Engineer: The target is a hydrogenase maturation protease from Betaproteobacteria: MHVVVIAVGNDARGDDALGPMLLTRVTEAGFTGVKTQLEFQLQVEHALDLAGADLVLFIDAAHGLRHPCELQELEPARATPAFSHALAPEAVLAVLEQLEGHAPPSFQLSVRGERFGLGEALSPLAEEAFDHAWELLATLLSAPGLLAWRRLAGMHRH

The starting nanobody, numbered sequentially rather than by an antibody scheme, is: DVQLVESGGGLVQPGGSLRLSCAASGFTFSDYHMGWFRQAPGKEREFIGTIFPKTGLAWYAVSEKGRFTISRDNSKNTLYLQMNSLRPEDTAVYYCARVRFSSYDFAYNYWGQGTLVTVSS

Predicted complex (target, then binder):
């Protein structure tokens, strides 16, 4: 089982540090078969980093979440947007699908943040969201499997 | 030995509420995911939801419609299921279980004996 975990974020911008901080925890935990990668922004070339993966997990902070964290299965984008310096994960998957004819099953862990200003510390809301996201992330990576990840992504929360 | 003992079932009117409890012993309760499921007569067991050990974040099956709430009290080694707006189709034996995630799906490696909930006028 080869799992690629890509965190997207800037640790100098308040709650945008959630992704980088979670990825540091993943690296320190040393999950077997997990490759980690930290990026400020996704770009076209990152599609090649996903080649050969059995599962892909993107981690990003998000504004406006109702819950501390959310897990969603991703599909490659249907339309190719104008490529820029920043791409959504679905666009990166679409690039890989064009290159290789398929993309690995991919998921996004979105973590609730509220403040993203330069030089800001984590908000109390983001500190809580970090704890929830870490427990979910450790669960996903301890025994990674497509059916278990799909089951969790399909569940509801209150 | 691992033991899970459900309680709190009984006869309730449609529209009523019940709170089920599950007393756990024989393991470190605060280290394990826990879950609830039910089995109506003549039907397969139906997963209701699971709750994470440390944050207490609860996740519910797609079929669950927001009437049930899972909670836990790690200091009392107890799992709870709050059921509101009960309907006759909720009549079933309710079980708690230890949950283990695996590559193939949820695994339940320990079960209680169950508690019967009957929803009828």
């Amino acid at each position: 089982m080869h799992v690629v975990v890509i965190a997207v974020g800037n640790d100098a911008r308040g709650d945008d540090a959630l992704g980088p901080m979670l990825l540091t925890r993943v690296t320190e935990a040393g999950f077997t078969g997990v490759k980690t990668q930290l990026e400020f922004q996704l770009q076209v070339e990152h599609a090649l980093d996903l080649a050969g993966a059995d599962l892909v997990l993107f981690i990003d902070a998000a504004h406006g979440l109702r819950h501390p964290c959310e897990l969603q299965e991703l599909e490659p984008a249907r339309a190719t947007p104008a490529f820029s310096h920043a791409l959504a994960p679905e666009a990166v998957l679409a690039v890989l699908e064009q290159l290789e004819g398929h993309a690995p099953p991919s998921f996004q862990l979105s973590v609730r943040g509220e403040r993203f200003g330069l030089g800001e510390a984590l908000s109390p809301l983001a500190e809580e969201a970090f704890d929830h996201a870490w427990e979910l992330l450790a669960t996903l990576l301890s025994a990674p499997g497509l059916l278990a990840w799909r089951r969790l992504a399909g569940m509801h929360r209150h | 030995d691992v033991q899970l003992v459900e309680s709190g079932g009984g006869l309730v009117q449609p529209g009523g509420s019940l709170r089920l409890s599950c007393a756990a012993s024989g393991f470190t309760f605060s280290d394990y995911h826990m879950g609830w499921f039910r089995q109506a007569p003549g039907k397969e067991r139906e997963f209701i939801g699971t709750i994470f050990p440390k944050t207490g974040l609860a996740w519910y099956a797609v079929s669950e419609k927001g009437r049930f709430t899972i909670s836990r009290d790690n200091s009392k080694n107890t799992l709870y299921l709050q059921m509101n707006s009960l309907r006759p189709e909720d009549t079933a034996v309710y079980y708690c279980a230890r949950v283990r995630f695996s590559s193939y799906d949820f695994a339940y490696n320990y079960w209680g004996q169950g508690t019967l909930v009957t929803v009828s006028s």

Where do they meet?

Analyst: Mainly along the target's C-terminal helices and tail. All structures and binding effects here are model predictions, with no assay behind them.

In the binder's CDR2, Phe52 through Thr55 gather around target Glu135, while Trp59 lies against target Leu136, Leu152, Met155 and Arg157. In CDR3, Phe101 meets target Thr139 and Leu152, Phe106 meets target Arg151 and Met155, and Asp105 forms a salt bridge with that arginine.

Engineer: Each step is compared with the best design so far, the incumbent. Tighter or looser binding after Pro53Arg/Tyr104Phe?

Analyst: Far looser, by prediction. Binder Pro53 originally rests against target Glu135, and Tyr104 grazes target Leu147. The variant has no reliable placement. Losing proline's rigidity may unsettle CDR2, but neither mutation is isolated.

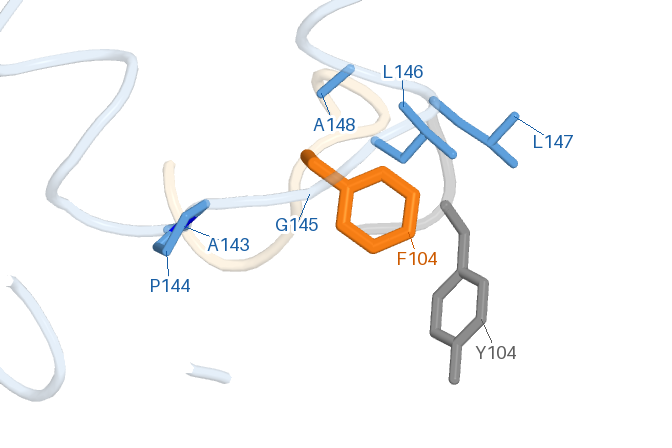
Tyr104Phe overlaid on the earlier pose near target Leu147 and Ala148, with the old side chain gray, the new one orange and target residues blue. Throughout, dashed lines are the polar contacts of just the one model drawn; the text goes by what most predictions agree on, which may be fewer bonds.

Engineer: Is Pro53Leu/Phe106Ser affinity-enhancing, affinity-reducing or neutral?

Analyst: Strongly affinity-reducing in the model, which cannot place it confidently. Small, polar serine probably cannot cover target Arg151 and Met155 as the phenyl ring does, though the proline is lost again too.

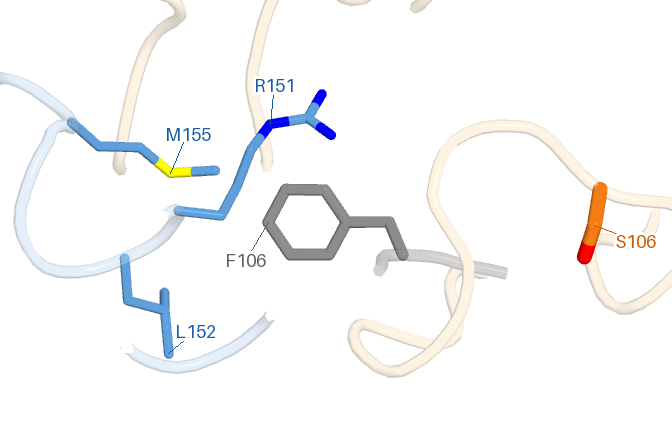
Phe106Ser overlaid on the earlier pose beside target Arg151 and Met155.

Engineer: Characterise the outcome of Ala58Leu/Phe106Asp.

Analyst: Severely impaired predicted binding, with the new contacts uncertain. Binder Ala58 only brushes target His156 and Arg157. Leucine adds bulk there, while aspartate would put a charge beside the target's nonpolar Met155. Either could be costly.

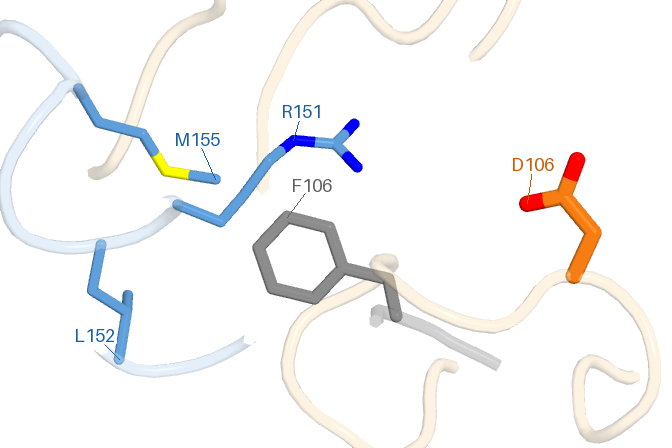
Phe106Asp overlaid on the earlier pose beside target Arg151, Leu152 and Met155.

Engineer: Does Phe101Tyr/Asp105Asn compromise recognition?

Analyst: Yes, predicted recognition suffers badly, and no dependable pose emerges. Both mutations look conservative, but tyrosine brings a hydroxyl toward a partly hydrophobic patch, target Thr139 and Leu152, and neutral asparagine cannot keep the salt bridge to target Arg151.

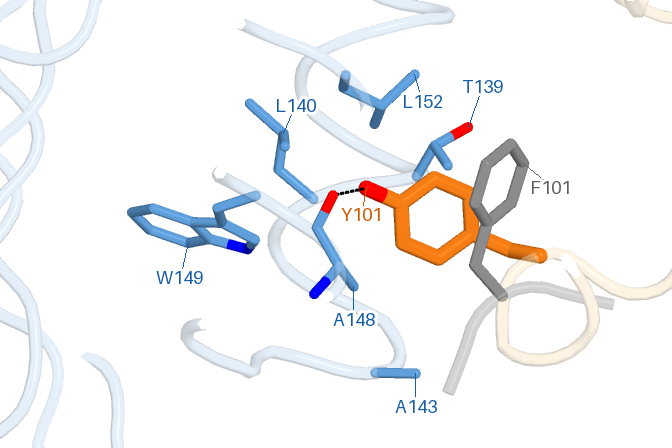
Phe101Tyr near target Thr139, Ala148 and Leu152.

Engineer: Should Lys54Leu/Asp105Ser be avoided?

Analyst: Yes, computed binding drops sharply, leaving the pose unresolved. Binder Lys54 lies against target Glu135 and hydrogen-bonds to it through the backbone. Each mutation removes a charge near an opposite one on the target, plausibly weakening attraction.

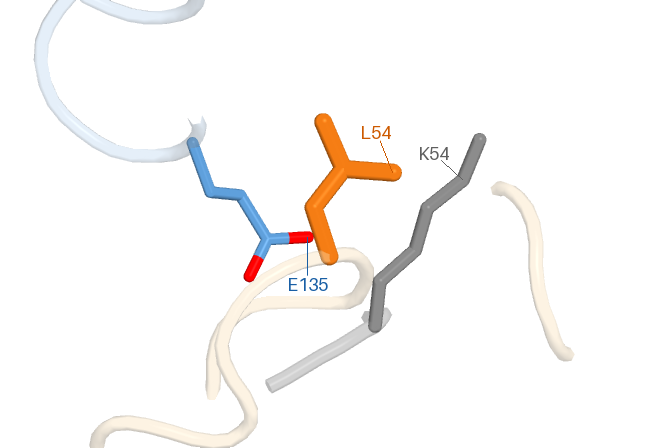
Lys54Leu overlaid on the earlier pose beside target Glu135.

Engineer: Briefly: Lys54Ile/Phe106Tyr and binding?

Analyst: The pair is predicted to impair it greatly. Branched, uncharged isoleucine replaces the lysine beside target Glu135, and the ring against target Met155 gains a hydroxyl. Without a trustworthy pose, the cause stays open.

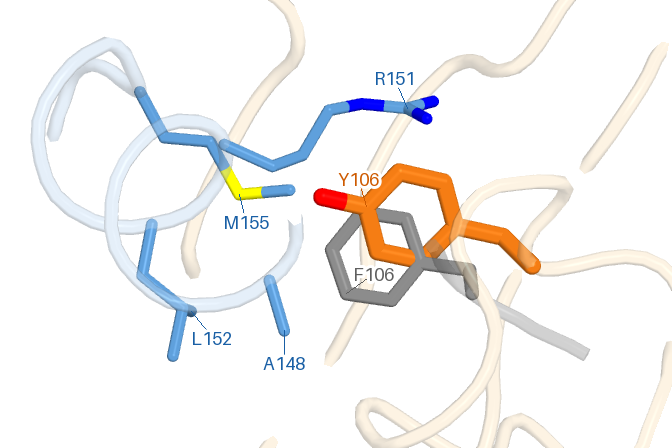
Phe106Tyr overlaid on the earlier pose near target Ala148, Arg151 and Met155.

Engineer: Tighter or looser after Lys54Leu/Phe106Tyr?

Analyst: Much looser in the prediction, again without a settled placement. Leucine fares poorly as isoleucine does, so branching next to the backbone is unlikely to be the whole explanation.

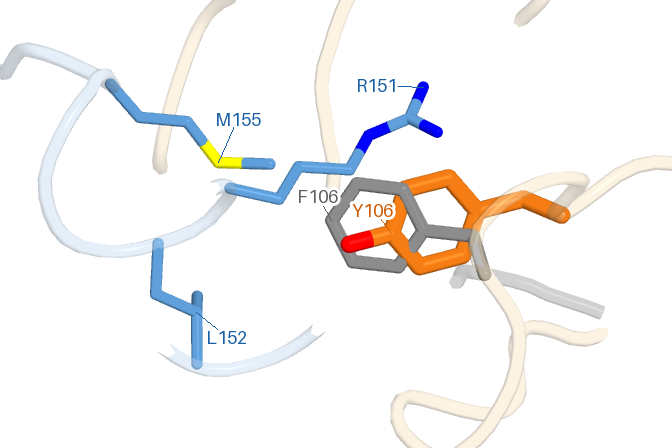
Phe106Tyr beside target Arg151, Leu152 and Met155.

Engineer: How would you classify Thr55His?

Analyst: Affinity-reducing, as modelled, so the start remains the incumbent. Histidine keeps threonine's contacts with target Asp131, His132 and Glu135, including the backbone hydrogen bond. It loses the side-chain hydrogen bond to Glu135, suggesting that threonine's hydroxyl is well placed for that carboxylate.

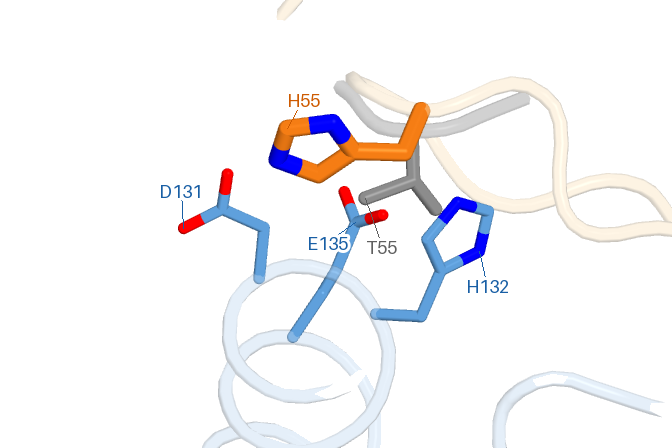
Thr55His beside target Asp131, His132 and Glu135.

Engineer: Characterise the outcome of Leu57Phe.

Analyst: Improved predicted binding, making this the incumbent. Leucine at this CDR2 position meets only target Arg157. Phenylalanine keeps that contact and reaches target His67, Pro68 and His132. Its broad, flat ring apparently bridges a loop, a helix and the tail.

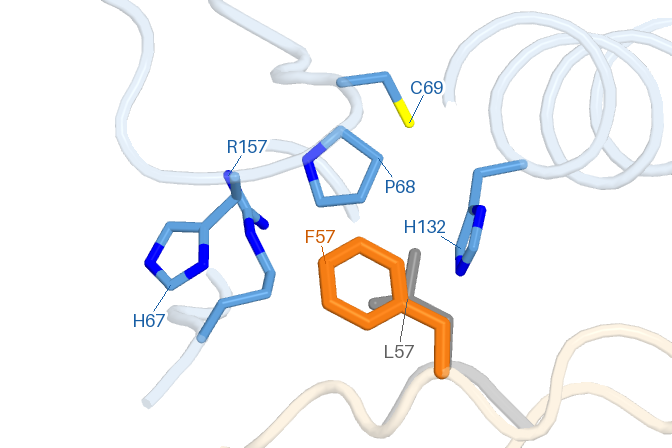
Leu57Phe among target His67, Pro68, His132 and Arg157.

Engineer: Does Tyr104Trp compromise recognition?

Analyst: No, predicted recognition is about the same, and the incumbent stays. Tyrosine skims target Leu147 and Ala148, whereas tryptophan presses against both and Arg151. However, binder Asp105 loses its salt bridge to that arginine, so gain and loss may cancel.

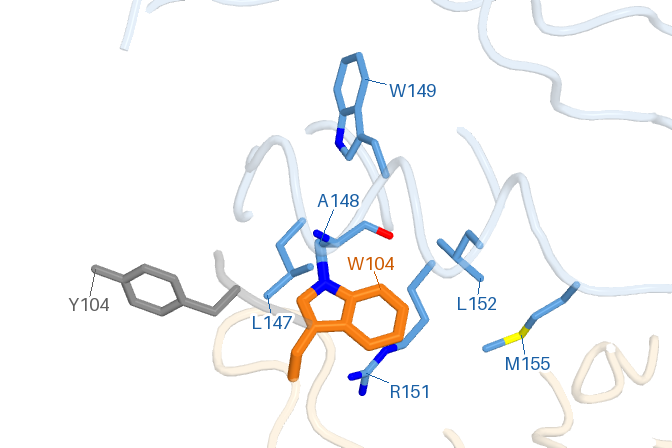
Tyr104Trp near target Leu147, Ala148 and Arg151, with the old binder overlaid on the new pose.

Engineer: Should Ala58Trp/Ser102Ile be avoided?

Analyst: Yes, expected binding falls steeply, with no credible pose. Both original residues are small and make glancing contacts, binder Ser102 with target Ala143 and Ala148. Bulkier replacements may crowd the interface or reshape the binder's loops.

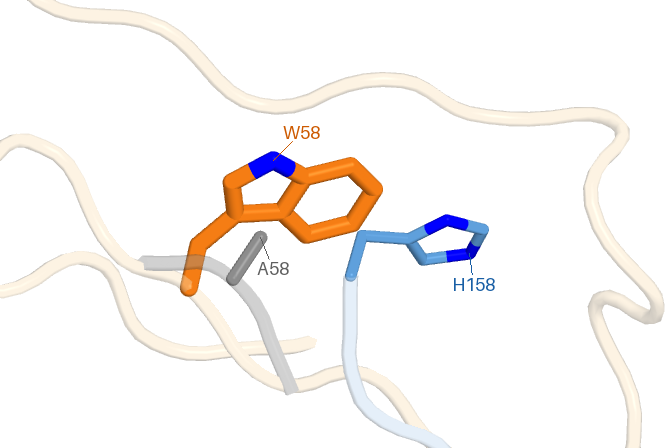
Ala58Trp near target His158.

Engineer: Briefly: Phe52Gln/Ala58Trp and binding?

Analyst: A large predicted loss, and the new geometry is uncertain. Binder Phe52 covers target Glu135, Leu136 and Thr139, a helix face that flexible, polar glutamine may cover poorly. Tryptophan at 58 could also be responsible.

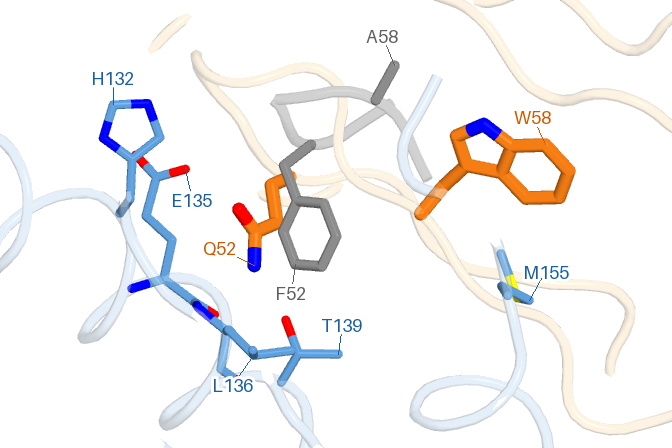
Phe52Gln/Ala58Trp with target Glu135, Leu136, Thr139 and Met155.

Engineer: Tighter or looser after Lys54Leu/Phe106Tyr, now with binder Phe57 present?

Analyst: Far looser again, the model predicts, and still not reliably placed. The extra contacts at 57 apparently cannot offset this pair of mutations beside target Glu135 and Met155.

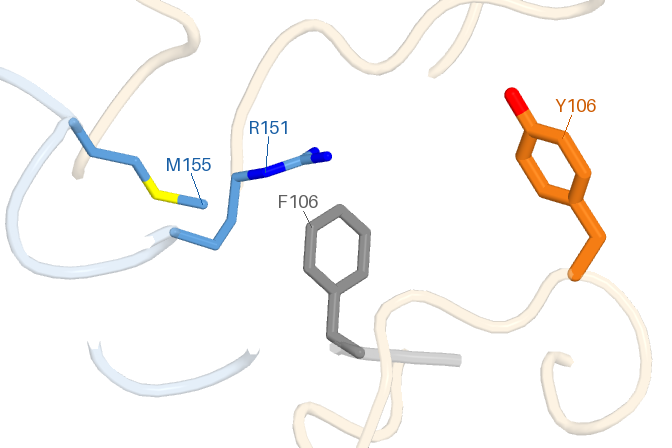
Phe106Tyr overlaid on the earlier pose beside target Arg151 and Met155.

Engineer: Classify Ala58Pro/Tyr104Glu.

Analyst: Affinity-enhancing by prediction, and both mutations join the incumbent. The contacts don't explain it: before and after, position 58 grazes target His156 and Arg157, and 104 grazes target Leu147 and Ala148. Proline might stiffen CDR2, or glutamate might attract target Arg151.

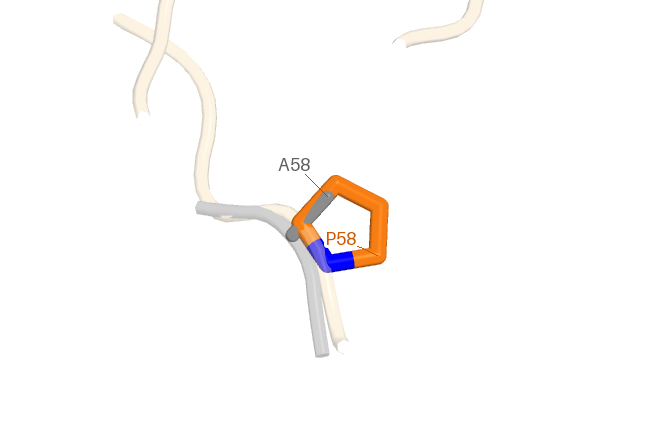
Ala58Pro, with no target residue close enough to draw.

Engineer: Characterise the outcome of Pro53His/Trp59Ile.

Analyst: Greatly impaired binding, as computed. Histidine trades proline's packing against target Glu135 for a backbone hydrogen bond. Isoleucine retains target Met155 and Arg157 but misses Leu136 and Leu152. Binder His33, Phe52 and Phe57 also lose packing against target Thr139, Leu136 and His67, respectively, suggesting wider loosening.

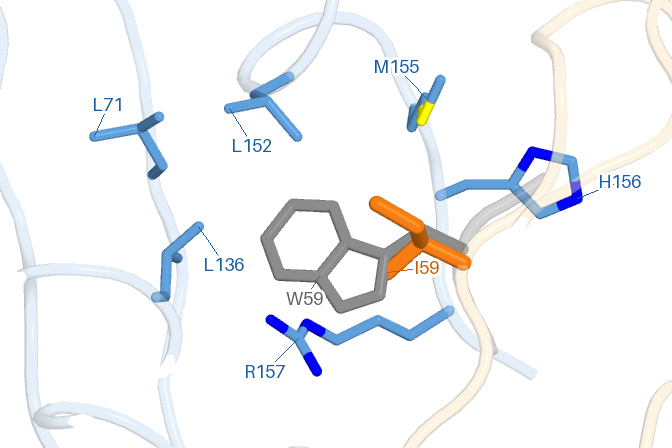
Trp59Ile near target Leu136, Leu152, Met155 and Arg157.

Engineer: Does Trp59Gln/Glu104Leu compromise recognition?

Analyst: Yes, predicted recognition is weaker. Of tryptophan's partners, glutamine keeps only target Met155, while binder position 104 remains peripheral. Uncovering the target's leucines is a likely cost, although losing glutamate's charge may contribute.

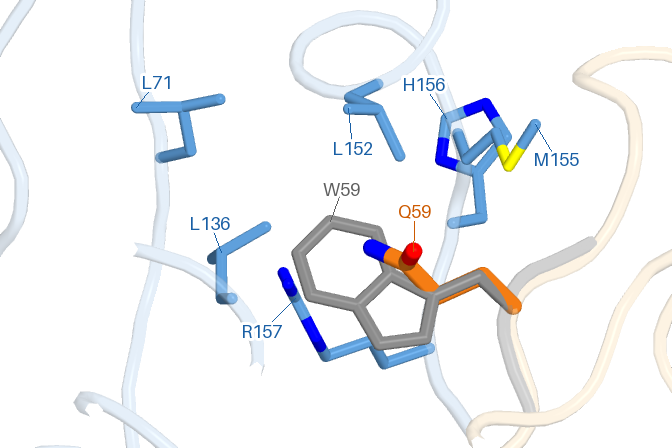
Trp59Gln near target Leu136, Leu152 and Met155.

Engineer: Should His33Leu/Arg100Asp be avoided?

Analyst: No, it boosts predicted binding and becomes the incumbent. In CDR1, leucine gives up histidine's hydrogen bond to target Thr139 and scarcely reaches it. Binder position 100, in CDR3, has no steady target contact either way.

Elsewhere, binder Phe101 leaves target Thr139 for Ala148 and Met155 and gains a backbone hydrogen bond to Arg151. Binder Thr50 and Thr55 lose packing against target Met155 and Glu135, respectively. A reseated CDR3 may explain the gain, but neither mutation can be credited alone.

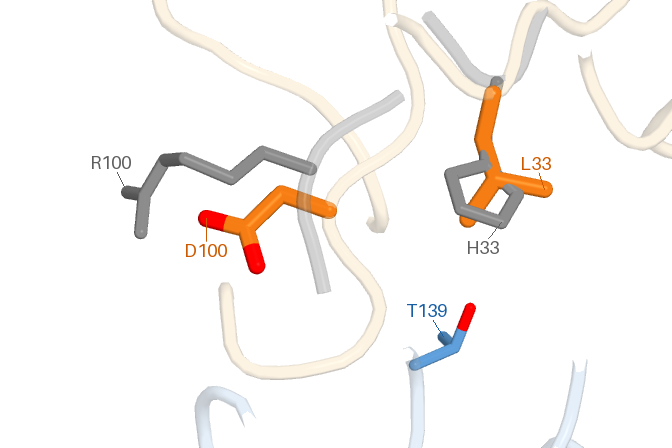
His33Leu/Arg100Asp with target Thr139.

Engineer: Briefly: Leu33Ile and binding?

Analyst: Essentially no predicted effect, so leucine stays. Both isomers merely brush target Thr139. Binder Phe52 and Phe101 gain contact with that threonine, and binder Thr50 with target Met155. Meanwhile, binder Pro53 loses target Glu135 and Trp59 loses target Leu152, perhaps an even trade.

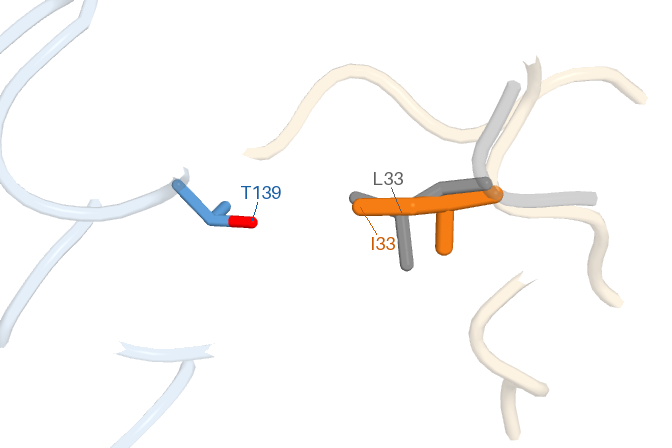
Leu33Ile beside target Thr139.

Engineer: Which design is best overall?

Analyst: The one carrying His33Leu/Leu57Phe/Ala58Pro/Arg100Asp/Tyr104Glu, predicted to bind far better than the start, with a confidently modelled interface: DVQLVESGGGLVQPGGSLRLSCAASGFTFSDYLMGWFRQAPGKEREFIGTIFPKTGFPWYAVSEKGRFTISRDNSKNTLYLQMNSLRPEDTAVYYCARVDFSSEDFAYNYWGQGTLVTVSS

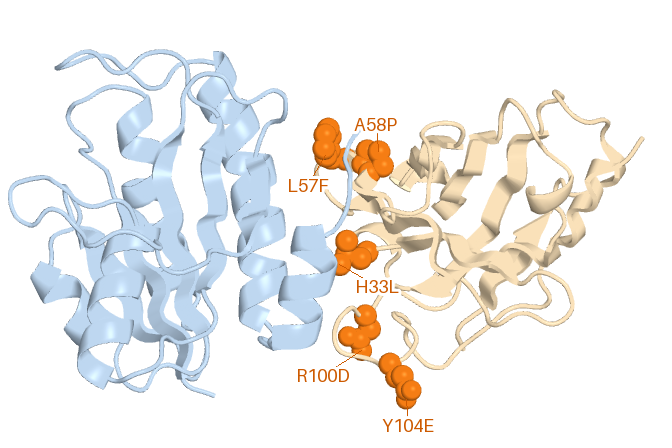
The final complex, target pale blue and binder pale orange, with side chains that differ from the start as orange spheres.

Engineer: What does this target want from a binder?

Analyst: The predictions favor aromatic coverage of target Leu136, Leu152 and Met155, shared among binder Phe47, Phe52, Trp59 and Phe101. Phenylalanine at binder 57 extends the interface to target Pro68 and His132, and is the only gain traced to a single mutation.

They also favor well-placed hydrogen bonds. Target Glu135 takes them from binder Thr55's hydroxyl and the backbone at 54 and 55, while binder Tyr60 pairs backbones with target His156. Target Arg151 ends up held by the CDR3 backbone and Phe106's ring, without the original salt bridge. Pro58 with Glu104, and Leu33 with Asp100, are favored as pairs, though their side chains make little contact.

The predictions disfavor histidine at binder 55 and, on evidence from paired mutations only, replacing Pro53, removing the charges at 54 or 105, adding large side chains at 58, shrinking Trp59, or making Phe52, Phe101 or Phe106 more polar.